The target is chemotaxis protein CheA, or a portion of it: MRFSEWEKDIFREASNIAISHGITSLSQMLGEPIEMEVPEVYMIKRAEFLKTLAENGISKSFVVMFNITEGLNGLAILQFPQKSATALAAVLMGMDPSQIEELDEMGKSAIMEVGNILISVYTDILSTLIGESVSLTPPIPASTLYDVEKELASGDLKDIENVVMFKNKFKKTELGIESYFYLVPTQASLEKIISRLEKEVKEG

The starting design is a 73-residue minibinder: MSNEQAEFFNEAFEKLLKVAKKHGEPTEENYRFAFRLALDLAANAFGMTKEEKKELAKEMRDELEKEIEKLKQ

Computed backbone of the complex, before any changes:
Amino acid sequence: MRFSEWEKDIFREASNIAISHGITSLSQMLGEPIEMEVPEVYMIKRAEFLKTLAENGISKSFVVMFNITEGLNGLAILQFPQKSATALAAVLMGMDPSQIEELDEMGKSAIMEVGNILISVYTDILSTLIGESVSLTPPIPASTLYDVEKELASGDLKDIENVVMFKNKFKKTELGIESYFYLVPTQASLEKIISRLEKEVKEG
Amino acid sequence: MSNEQAEFFNEAFEKLLKVAKKHGEPTEENYRFAFRLALDLAANAFGMTKEEKKELAKEMRDELEKEIEKLKQ
């Protein structure tokens, strides 16, 4: 099952609209105006998802997981690759990026504040598309690929084949921050999302 | 209803219609979908109640119907 080019473009444009509105809060946190590049949206297979997540880094980056408990069922994952996490932490803490070798708890907390803005945007987009409220659990940190695989082994997630990946890049004068948001829906939830998109296009 | 809400809605509506036009000739269904999605995005962005959302929809409906009439001609 794959998103059509129409469905990818509508997700992309809706994401752009919602994130652009939320960017004021992020600019205030970073102390500078922020420009967002056009979001990229992909539907990828389970194996590609795990490979991408590992290549972007887990143990030396920022990775948190959320269970989806309302509107949809599944797992949501927010990742800032190591360079993005270090750069973001440095800006938020008023430090030079070279001064940060590893994220401590203060750095992780600072990054999570930015992460909450992004998560709110993505849950708003999903809620809008399905016409129902979408809720997430508190964040569950991931330190290894095993932590992620353990969450995927539970219940209805063990058989998932498709993951929606959102890639964003926030641009300002010298700071580039990449983020990845992975939606790992149950098969029933994926069908709900796709069915809603196809119905709205055809029926208006 | 604030001017900010209306401006956000109009920008969202126009951007979503551009997506429809990119994938072929826009249909009445495309216009109604773009309108509804833009309304939902505005409602979420500004924390609007159901009543506020209905009022925005009522205010913007004339623009939607005008655009749909252009399609029919």
């Amino acid at each position: 099952m794959r998103f059509s080019e129409w469905e990818k473009d509508i997700f992309r444009e809706a994401s752009n609209i919602a994130i652009s509105h939320g960017i004021t809060s992020l600019s205030q946190m970073l102390g500078e105006p922020i420009e967002m590049e056009v979001p990229e949206v992909y539907m990828i297979k389970r194996a590609e998802f795990l490979k991408t997540l590992a290549e972007n880094g887990i143990s030396k980056s920022f990775v948190v997981m959320f269970n989806i408990t309302e509107g949809l069922n599944g797992l949501a994952i927010l990742q800032f690759p190591q360079k993005s996490a270090t750069a973001l932490a440095a800006v938020l803490m008023g430090m030079d990026p070279s001064q940060i070798e590893e994220l401590d708890e203060m750095g992780k907390s600072a990054i999570m504040e930015v992460g909450n803005i992004l998560i709110s945007v993505y849950t708003d987009i999903l809620s809008t598309l399905i016409g129902e409220s979408v809720s997430l659990t508190p964040p569950i940190p991931a330190s290894t690929l095993y932590d992620v695989e353990k969450e995927l082994a539970s219940g209805d997630l063990k058989d998932i084949e498709n993951v929606v990946m959102f890639k964003n890049k926030f641009k300002k004068t010298e700071l580039g921050i990449e983020s990845y948001f992975y939606l790992v829906p149950t098969q029933a939830s994926l069908e709900k999302i796709i069915s809603r998109l196809e119905k709205e296009v055809k029926e208006g | 209803m604030s001017n900010e809400q209306a401006e956000f809605f109009n920008e969202a509506f126009e951007k979503l219609l551009k997506v429809a036009k990119k994938h072929g000739e826009p249909t009445e269904e495309n216009y109604r979908f773009a309108f509804r999605l833009a309304l939902d995005l505005a409602a979420n962005a500004f924390g609007m109640t159901k009543e506020e959302k209905k009022e925005l929809a009522k205010e913007m409906r004339d623009e939607l119907e005008k655009e749909i009439e252009k399609l029919k001609q």

The site is a largely helical surface of CheA. Binder helix 1 runs along target residues E5 to H21, where nonpolar W6, I10 and I17 lie beside acidic D9 and E13. Binder helix 2 meets the same stretch and also reaches target T128 and the C-terminal segment around target E200. All structures and binding effects described here are predicted by computation, and none has been measured.

The first step, K15→G/V19→L/F33→G, ranks far worse than the starting design. Originally, binder K15 and V19 in helix 1 together cover target D9, I10, E13 and I17, while F33 in helix 2 touches target W6, I10 and E200. The variant cannot be placed reliably on CheA. Two glycines remove side chains and may loosen both helices, but their effect cannot be separated from that of the leucine.

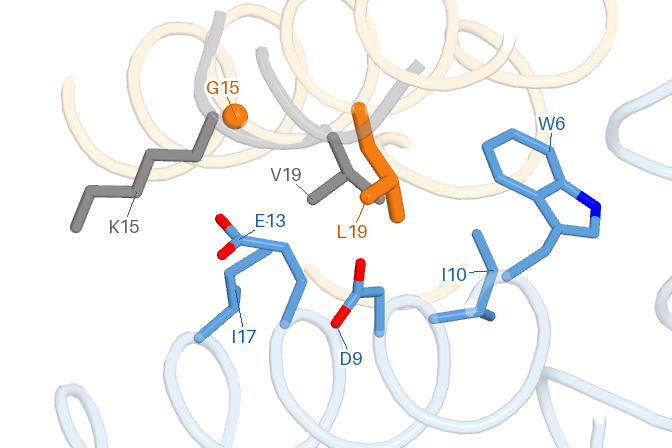
V19→L and K15→G near target W6, D9, I10, E13 and I17, with old side chains in gray, new ones in orange and target residues in blue. Only one of the repeated predictions is pictured each time, with dashes for its possible hydrogen bonds; the text goes by what most predictions agree on, which may be fewer bonds.

K15→M, made alone on the starting design, ranks worse. Lysine lies against target E13 and I17, whereas methionine keeps only I17, and binder F33 also loses target W6. A positive charge beside the target glutamate probably suits this position better than a purely nonpolar chain.

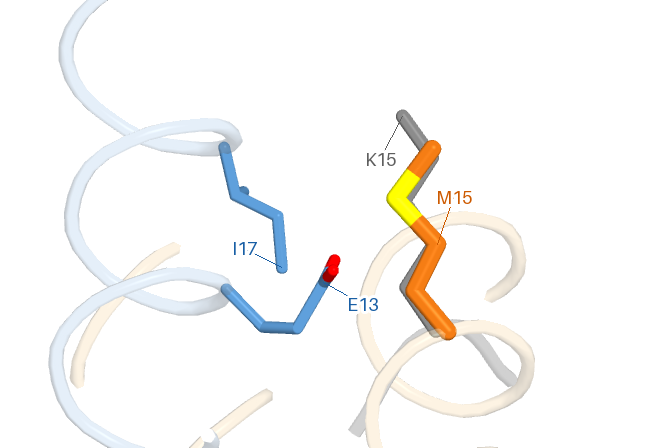
K15→M beside target E13 and I17.

D40→P is expected to hurt the starting design greatly. The aspartate in helix 2 rests on target T128, and with proline no dependable complex emerges. Proline lacks the backbone amide hydrogen that a helix needs, so it probably distorts this part of the binding face.

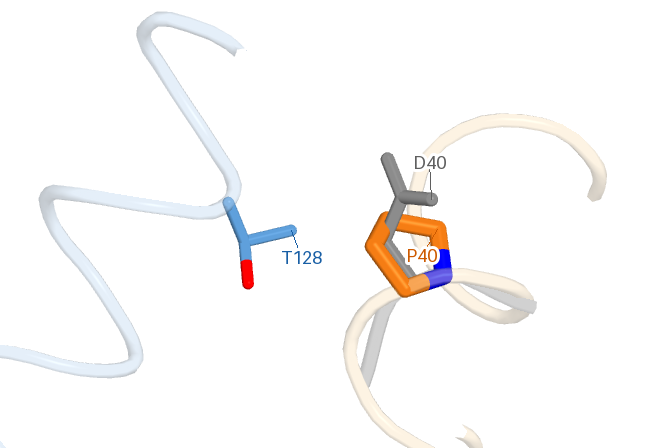
D40→P near target T128, with the variant overlaid on the earlier design's pose.

A20→L ranks better than the starting design. Alanine in helix 1 only grazes target W6, while leucine reaches target I10 and V201. The larger nonpolar side chain appears to fill spare room, outweighing the loss of binder F33's contact with target W6 and binder N44's hydrogen bond to target T128. This variant becomes the current lead.

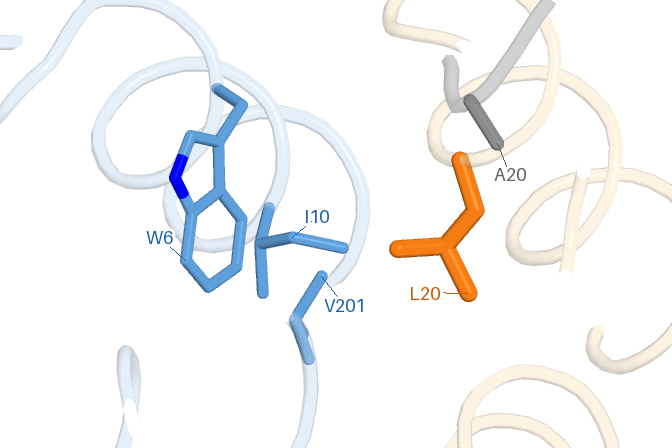
A20→L among target W6, I10 and V201.

With K15→R, the ranking is essentially unchanged, and the mutation is not kept. Arginine preserves the packing against target E13 and I17 and adds a salt bridge to E13. That bridge brings no evident gain, perhaps because water competes for both charges.

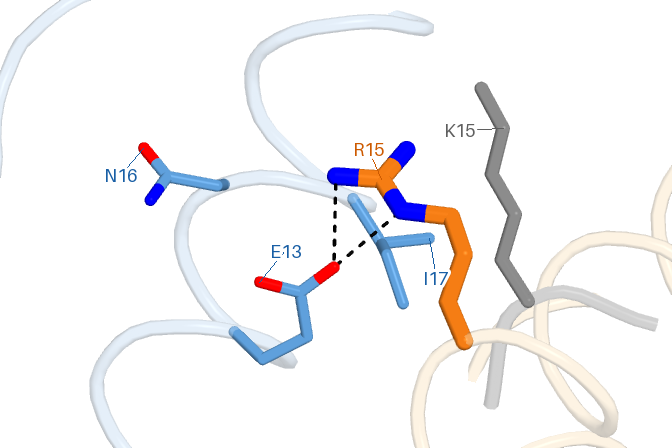
K15→R beside target E13, N16 and I17.

The next step, Q5→R/T27→S/D40→A/E63→K, ranks worse than the current lead. Binder D40 hydrogen-bonds to target T128 in the lead, but alanine only brushes target T128 and D124. In the binder loop, serine gives up T27's contact with target G204. Binder positions 5 and 63, in helices 1 and 3, make no lasting target contact before or after. Either lost interaction could contribute, though no mutation is isolated.

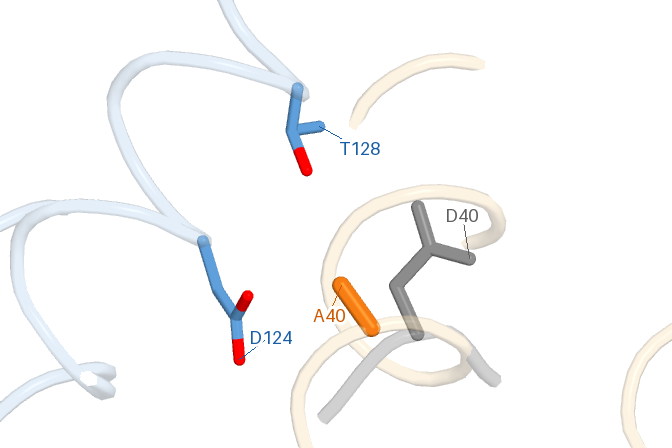
D40→A near target D124 and T128.

K22→N/T27→H/A45→Y/F46→N ranks far worse. In the current lead, binder K22 forms a salt bridge with target D9, binder T27 touches target G204, and A45 and F46 of helix 2 sit against target H21. The variant has no trustworthy binding position. Tyrosine may crowd the histidine while the asparagines remove a charge pair and aromatic packing, but the share of each is unknown.

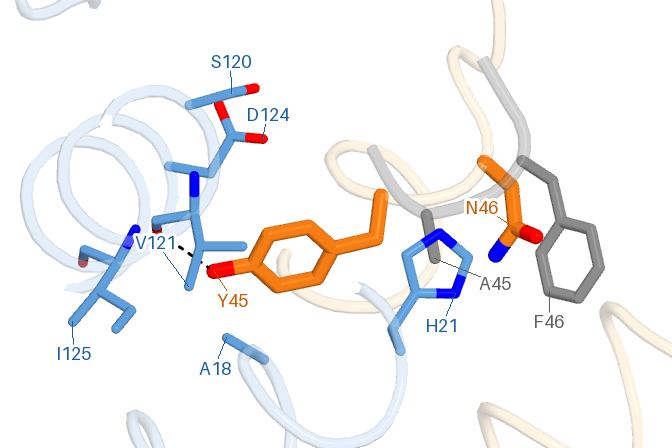
A45→Y and F46→N near target A18, H21, S120, V121, D124 and I125.

K15→R/E29→I/D40→A/F46→Y is expected to help, and all four mutations pass into the current lead. In helix 2, isoleucine replaces a glutamate that lay close to the like charge of target E200, and it packs against that residue while retaining target G204. Binder R15 adds its salt bridge to target E13, binder A40 touches target T128 without the former hydrogen bond, and binder Y46 stays on target H21. Relief of charge repulsion is a plausible explanation, especially as K15→R alone is neutral, but E29→I is not tested separately.

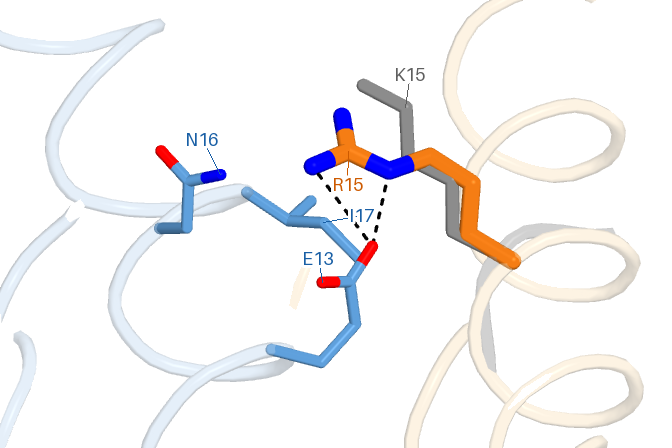
K15→R with target E13, N16 and I17.

F8→E/A12→L/I29→T/R36→H ranks far worse than this new lead. Before the change, binder F8 covers target I17 and H21, binder A12 fits against target I17, and binder I29 and R36 meet target E200 through packing and a salt bridge, respectively. Afterwards the binder's placement is uncertain. Possible causes include a charge against a nonpolar patch, excess bulk at position 12 and the removal of the arginine.

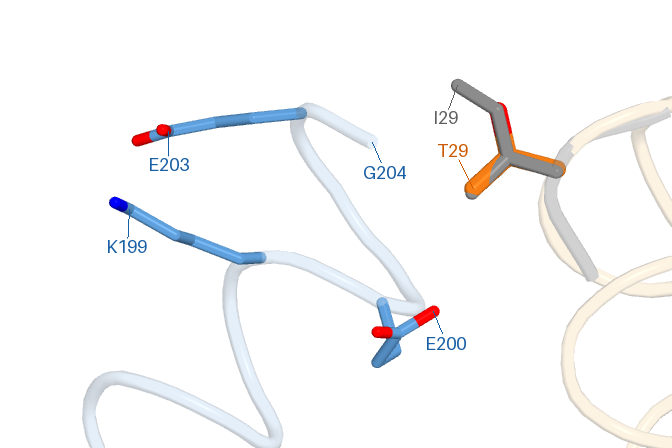
I29→T near target K199, E200, E203 and G204, with the variant overlaid on the earlier design's pose.

The single mutation L16→A is expected to hurt severely. In the current lead, this helix 1 leucine lies across target E13, A14 and I17, and shortening it leaves no reliable model of the complex. Its nonpolar bulk seems central to the interface and may also support the binder's own fold.

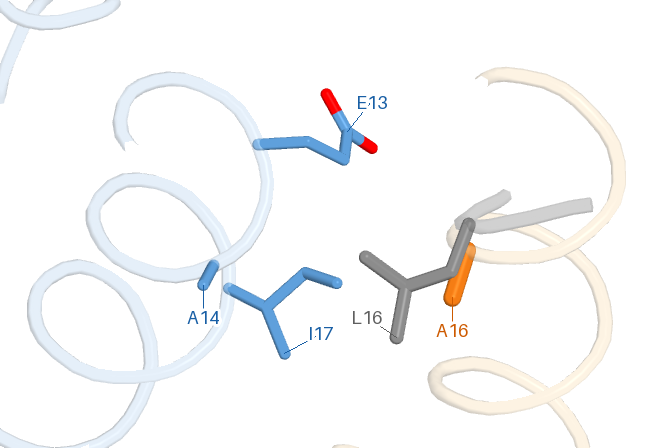
L16→A facing target E13, A14 and I17.

F8→L/R15→Q/A40→Q ranks far worse. The mutations remove the aromatic ring over target I17 and H21, neutralize the partner of target E13, and put a longer side chain against target T128. No convincing arrangement of the two proteins results, so the contacts cannot show which change matters most.

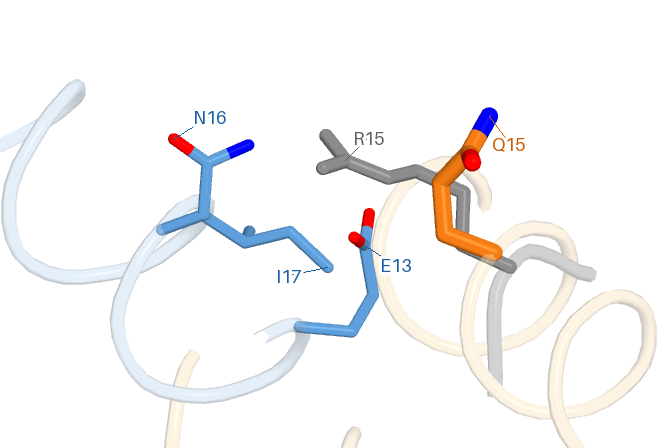
R15→Q beside target E13, N16 and I17.

L16→K ranks far worse than the current lead. The leucine's packing on target E13, A14 and I17 gives way to a complex that cannot be modelled with confidence. Although lysine is long and could in principle pair with target E13, partly burying its charge is probably costly. Together with the alanine result, this suggests that position 16 needs both size and nonpolar character.

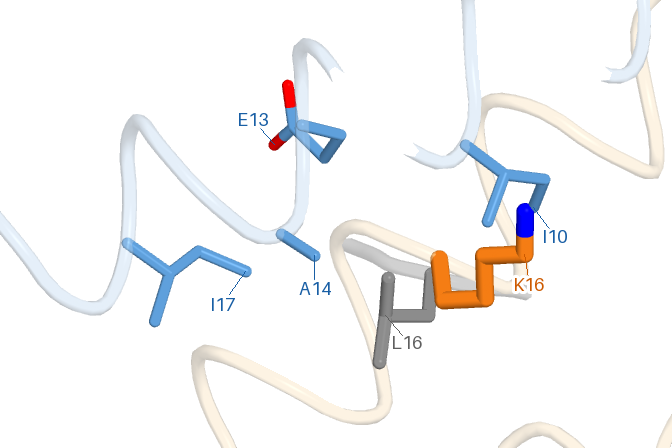
L16→K near target I10, E13, A14 and I17, with the variant overlaid on the earlier design's pose.

I29→V/F33→V/A40→S ranks better and becomes the current lead. Along helix 2, position 29 moves from target E200 and G204 to K199, position 33 moves from target L129 and E200 to L197, and serine keeps the contact with target T128. Binder R32 takes over the salt bridge to target E200 from binder R36. In helix 1, L16 gains target I10 as V19 loses it, and K22's salt bridge to target D9 disappears. Smaller side chains at 29 and 33 may let helix 2 settle into a better fit, though the gain belongs to the three mutations together.

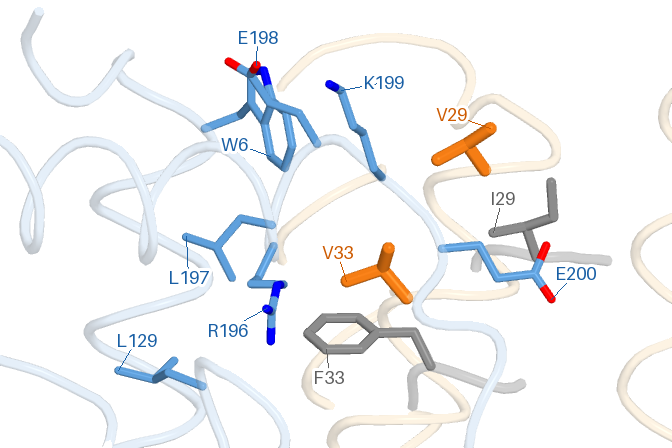
F33→V and I29→V near target W6, L129 and R196 through E200.

L37→R/L39→F/N44→H is expected to hurt greatly. Binder L37 nestles among target I10, T128 and L129, of which arginine retains only T128. Binder N44 hydrogen-bonds to target T128 and the backbone of target D124, whereas histidine lies against target S120 instead. Position 39, also in helix 2, has no persistent target contact in either form. Binder A12, R15 and V29 each lose a contact too, suggesting that a charge in the nonpolar cluster, the missing hydrogen bonds or both shift the whole binder.

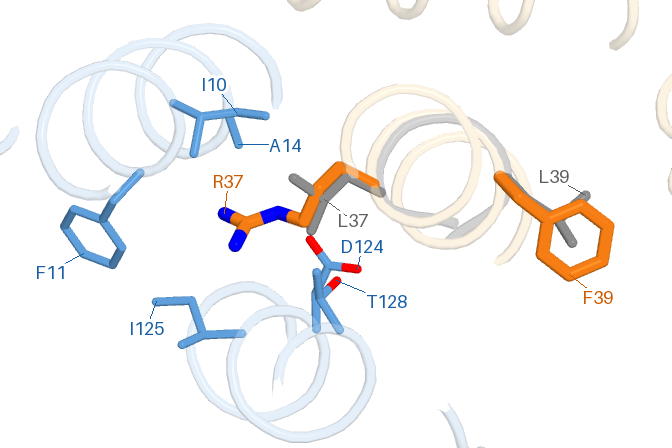
L37→R and L39→F near target I10, F11, A14, D124, I125 and T128, with the old binder overlaid on the new pose.

L20→E ranks far worse. Leucine touches target W6 and I10 in the current lead, while glutamate keeps only I10. Binder L37 also loses target I10, and the return of binder V19's contact with that residue and of binder K22's salt bridge to target D9 does not compensate. As leucine outranks both alanine and glutamate, this position appears to favor a sizeable nonpolar side chain.

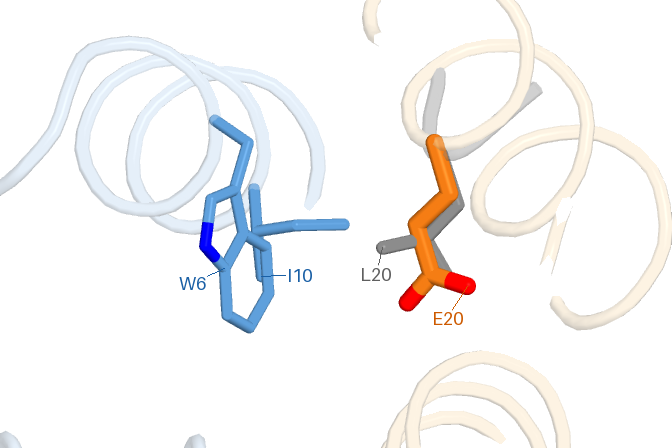
L20→E beside target W6 and I10.

R32→L/R36→T/K53→Q is expected to hurt by a wide margin. Binder R32 pairs with target E200, but leucine merely skims target V201. Binder R36 hydrogen-bonds to the backbone of target T128, L129 and R196, while the shorter threonine only rests against target E200. Position 53 in helix 3 makes no regular contact either way. Packing at binder V29, V33 and L37 also changes, so the arginines probably help hold helix 2 in place, although their contributions are not separated.

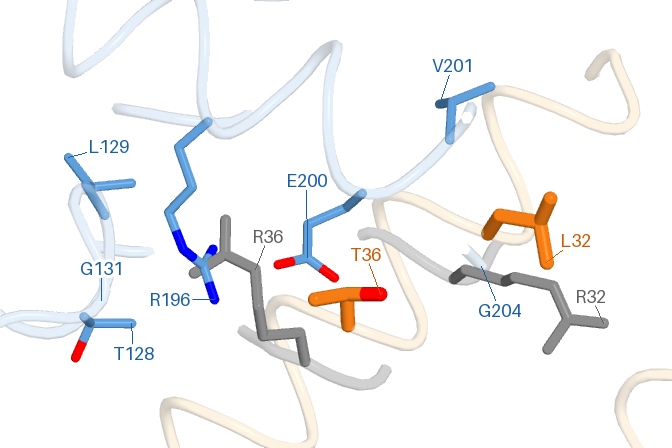
R36→T and R32→L near target T128, L129, R196, E200 and V201.

E28→R ranks far worse than the current lead. The glutamate in helix 2 has no stable target contact, and arginine only just reaches target E200. Elsewhere, binder V29 gains target E198, but binder R36 loses its hydrogen bonds to the backbone of target T128 and L129, and binder R15 no longer packs against target E13. The effect seems indirect, since the contacts at position 28 do not explain it.

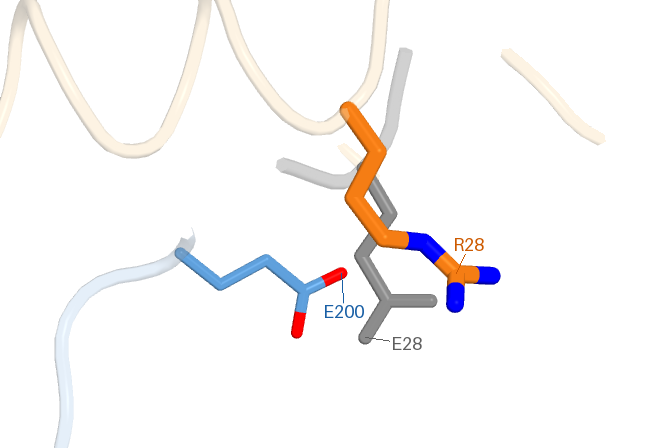
E28→R near target E200.

The best design overall carries K15→R/A20→L/E29→V/F33→V/D40→S/F46→Y, ranks far better than the starting design and has a confidently predicted interface.

Its sequence is: MSNEQAEFFNEAFERLLKVLKKHGEPTEVNYRVAFRLALSLAANAYGMTKEEKKELAKEMRDELEKEIEKLKQ

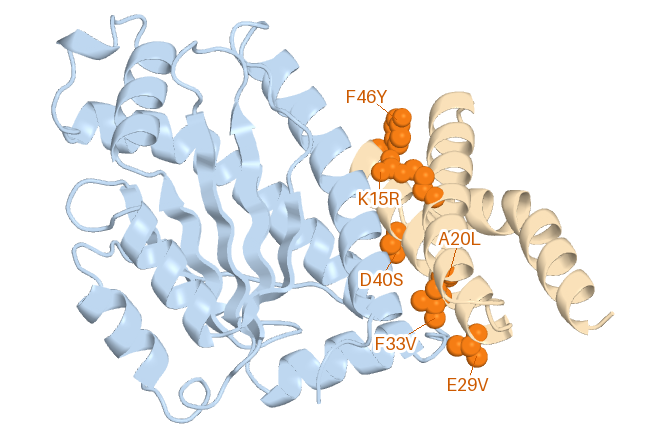
The whole final complex, with the target in pale blue, the binder in pale orange and side chains that differ from the start as orange spheres.

Against this target, the predictions favor a nonpolar binder face over CheA W6, I10, A14 and I17. Leucines at binder positions 16 and 20 have the clearest support, since both are tested by single mutations. Aromatic F8, small A12 and aliphatic L37 and L41 complete that binder face, on the weaker evidence of contacts or combined mutations. At binder position 15, lysine and arginine serve about equally well beside target E13.

Along helix 2, the preferred combination has valines at 29 and 33 and a small serine at 40. It also includes R32 paired with target E200, R36 reaching the target backbone, and N44 hydrogen-bonding to target D124 and T128. The predictions disfavor alanine or lysine at binder position 16, glutamate at 20, methionine at 15, proline at 40 and arginine at 28. They also count against combinations that put glycines in the contact helices, place a charge at binder position 8 or 37, or remove both arginines from helix 2.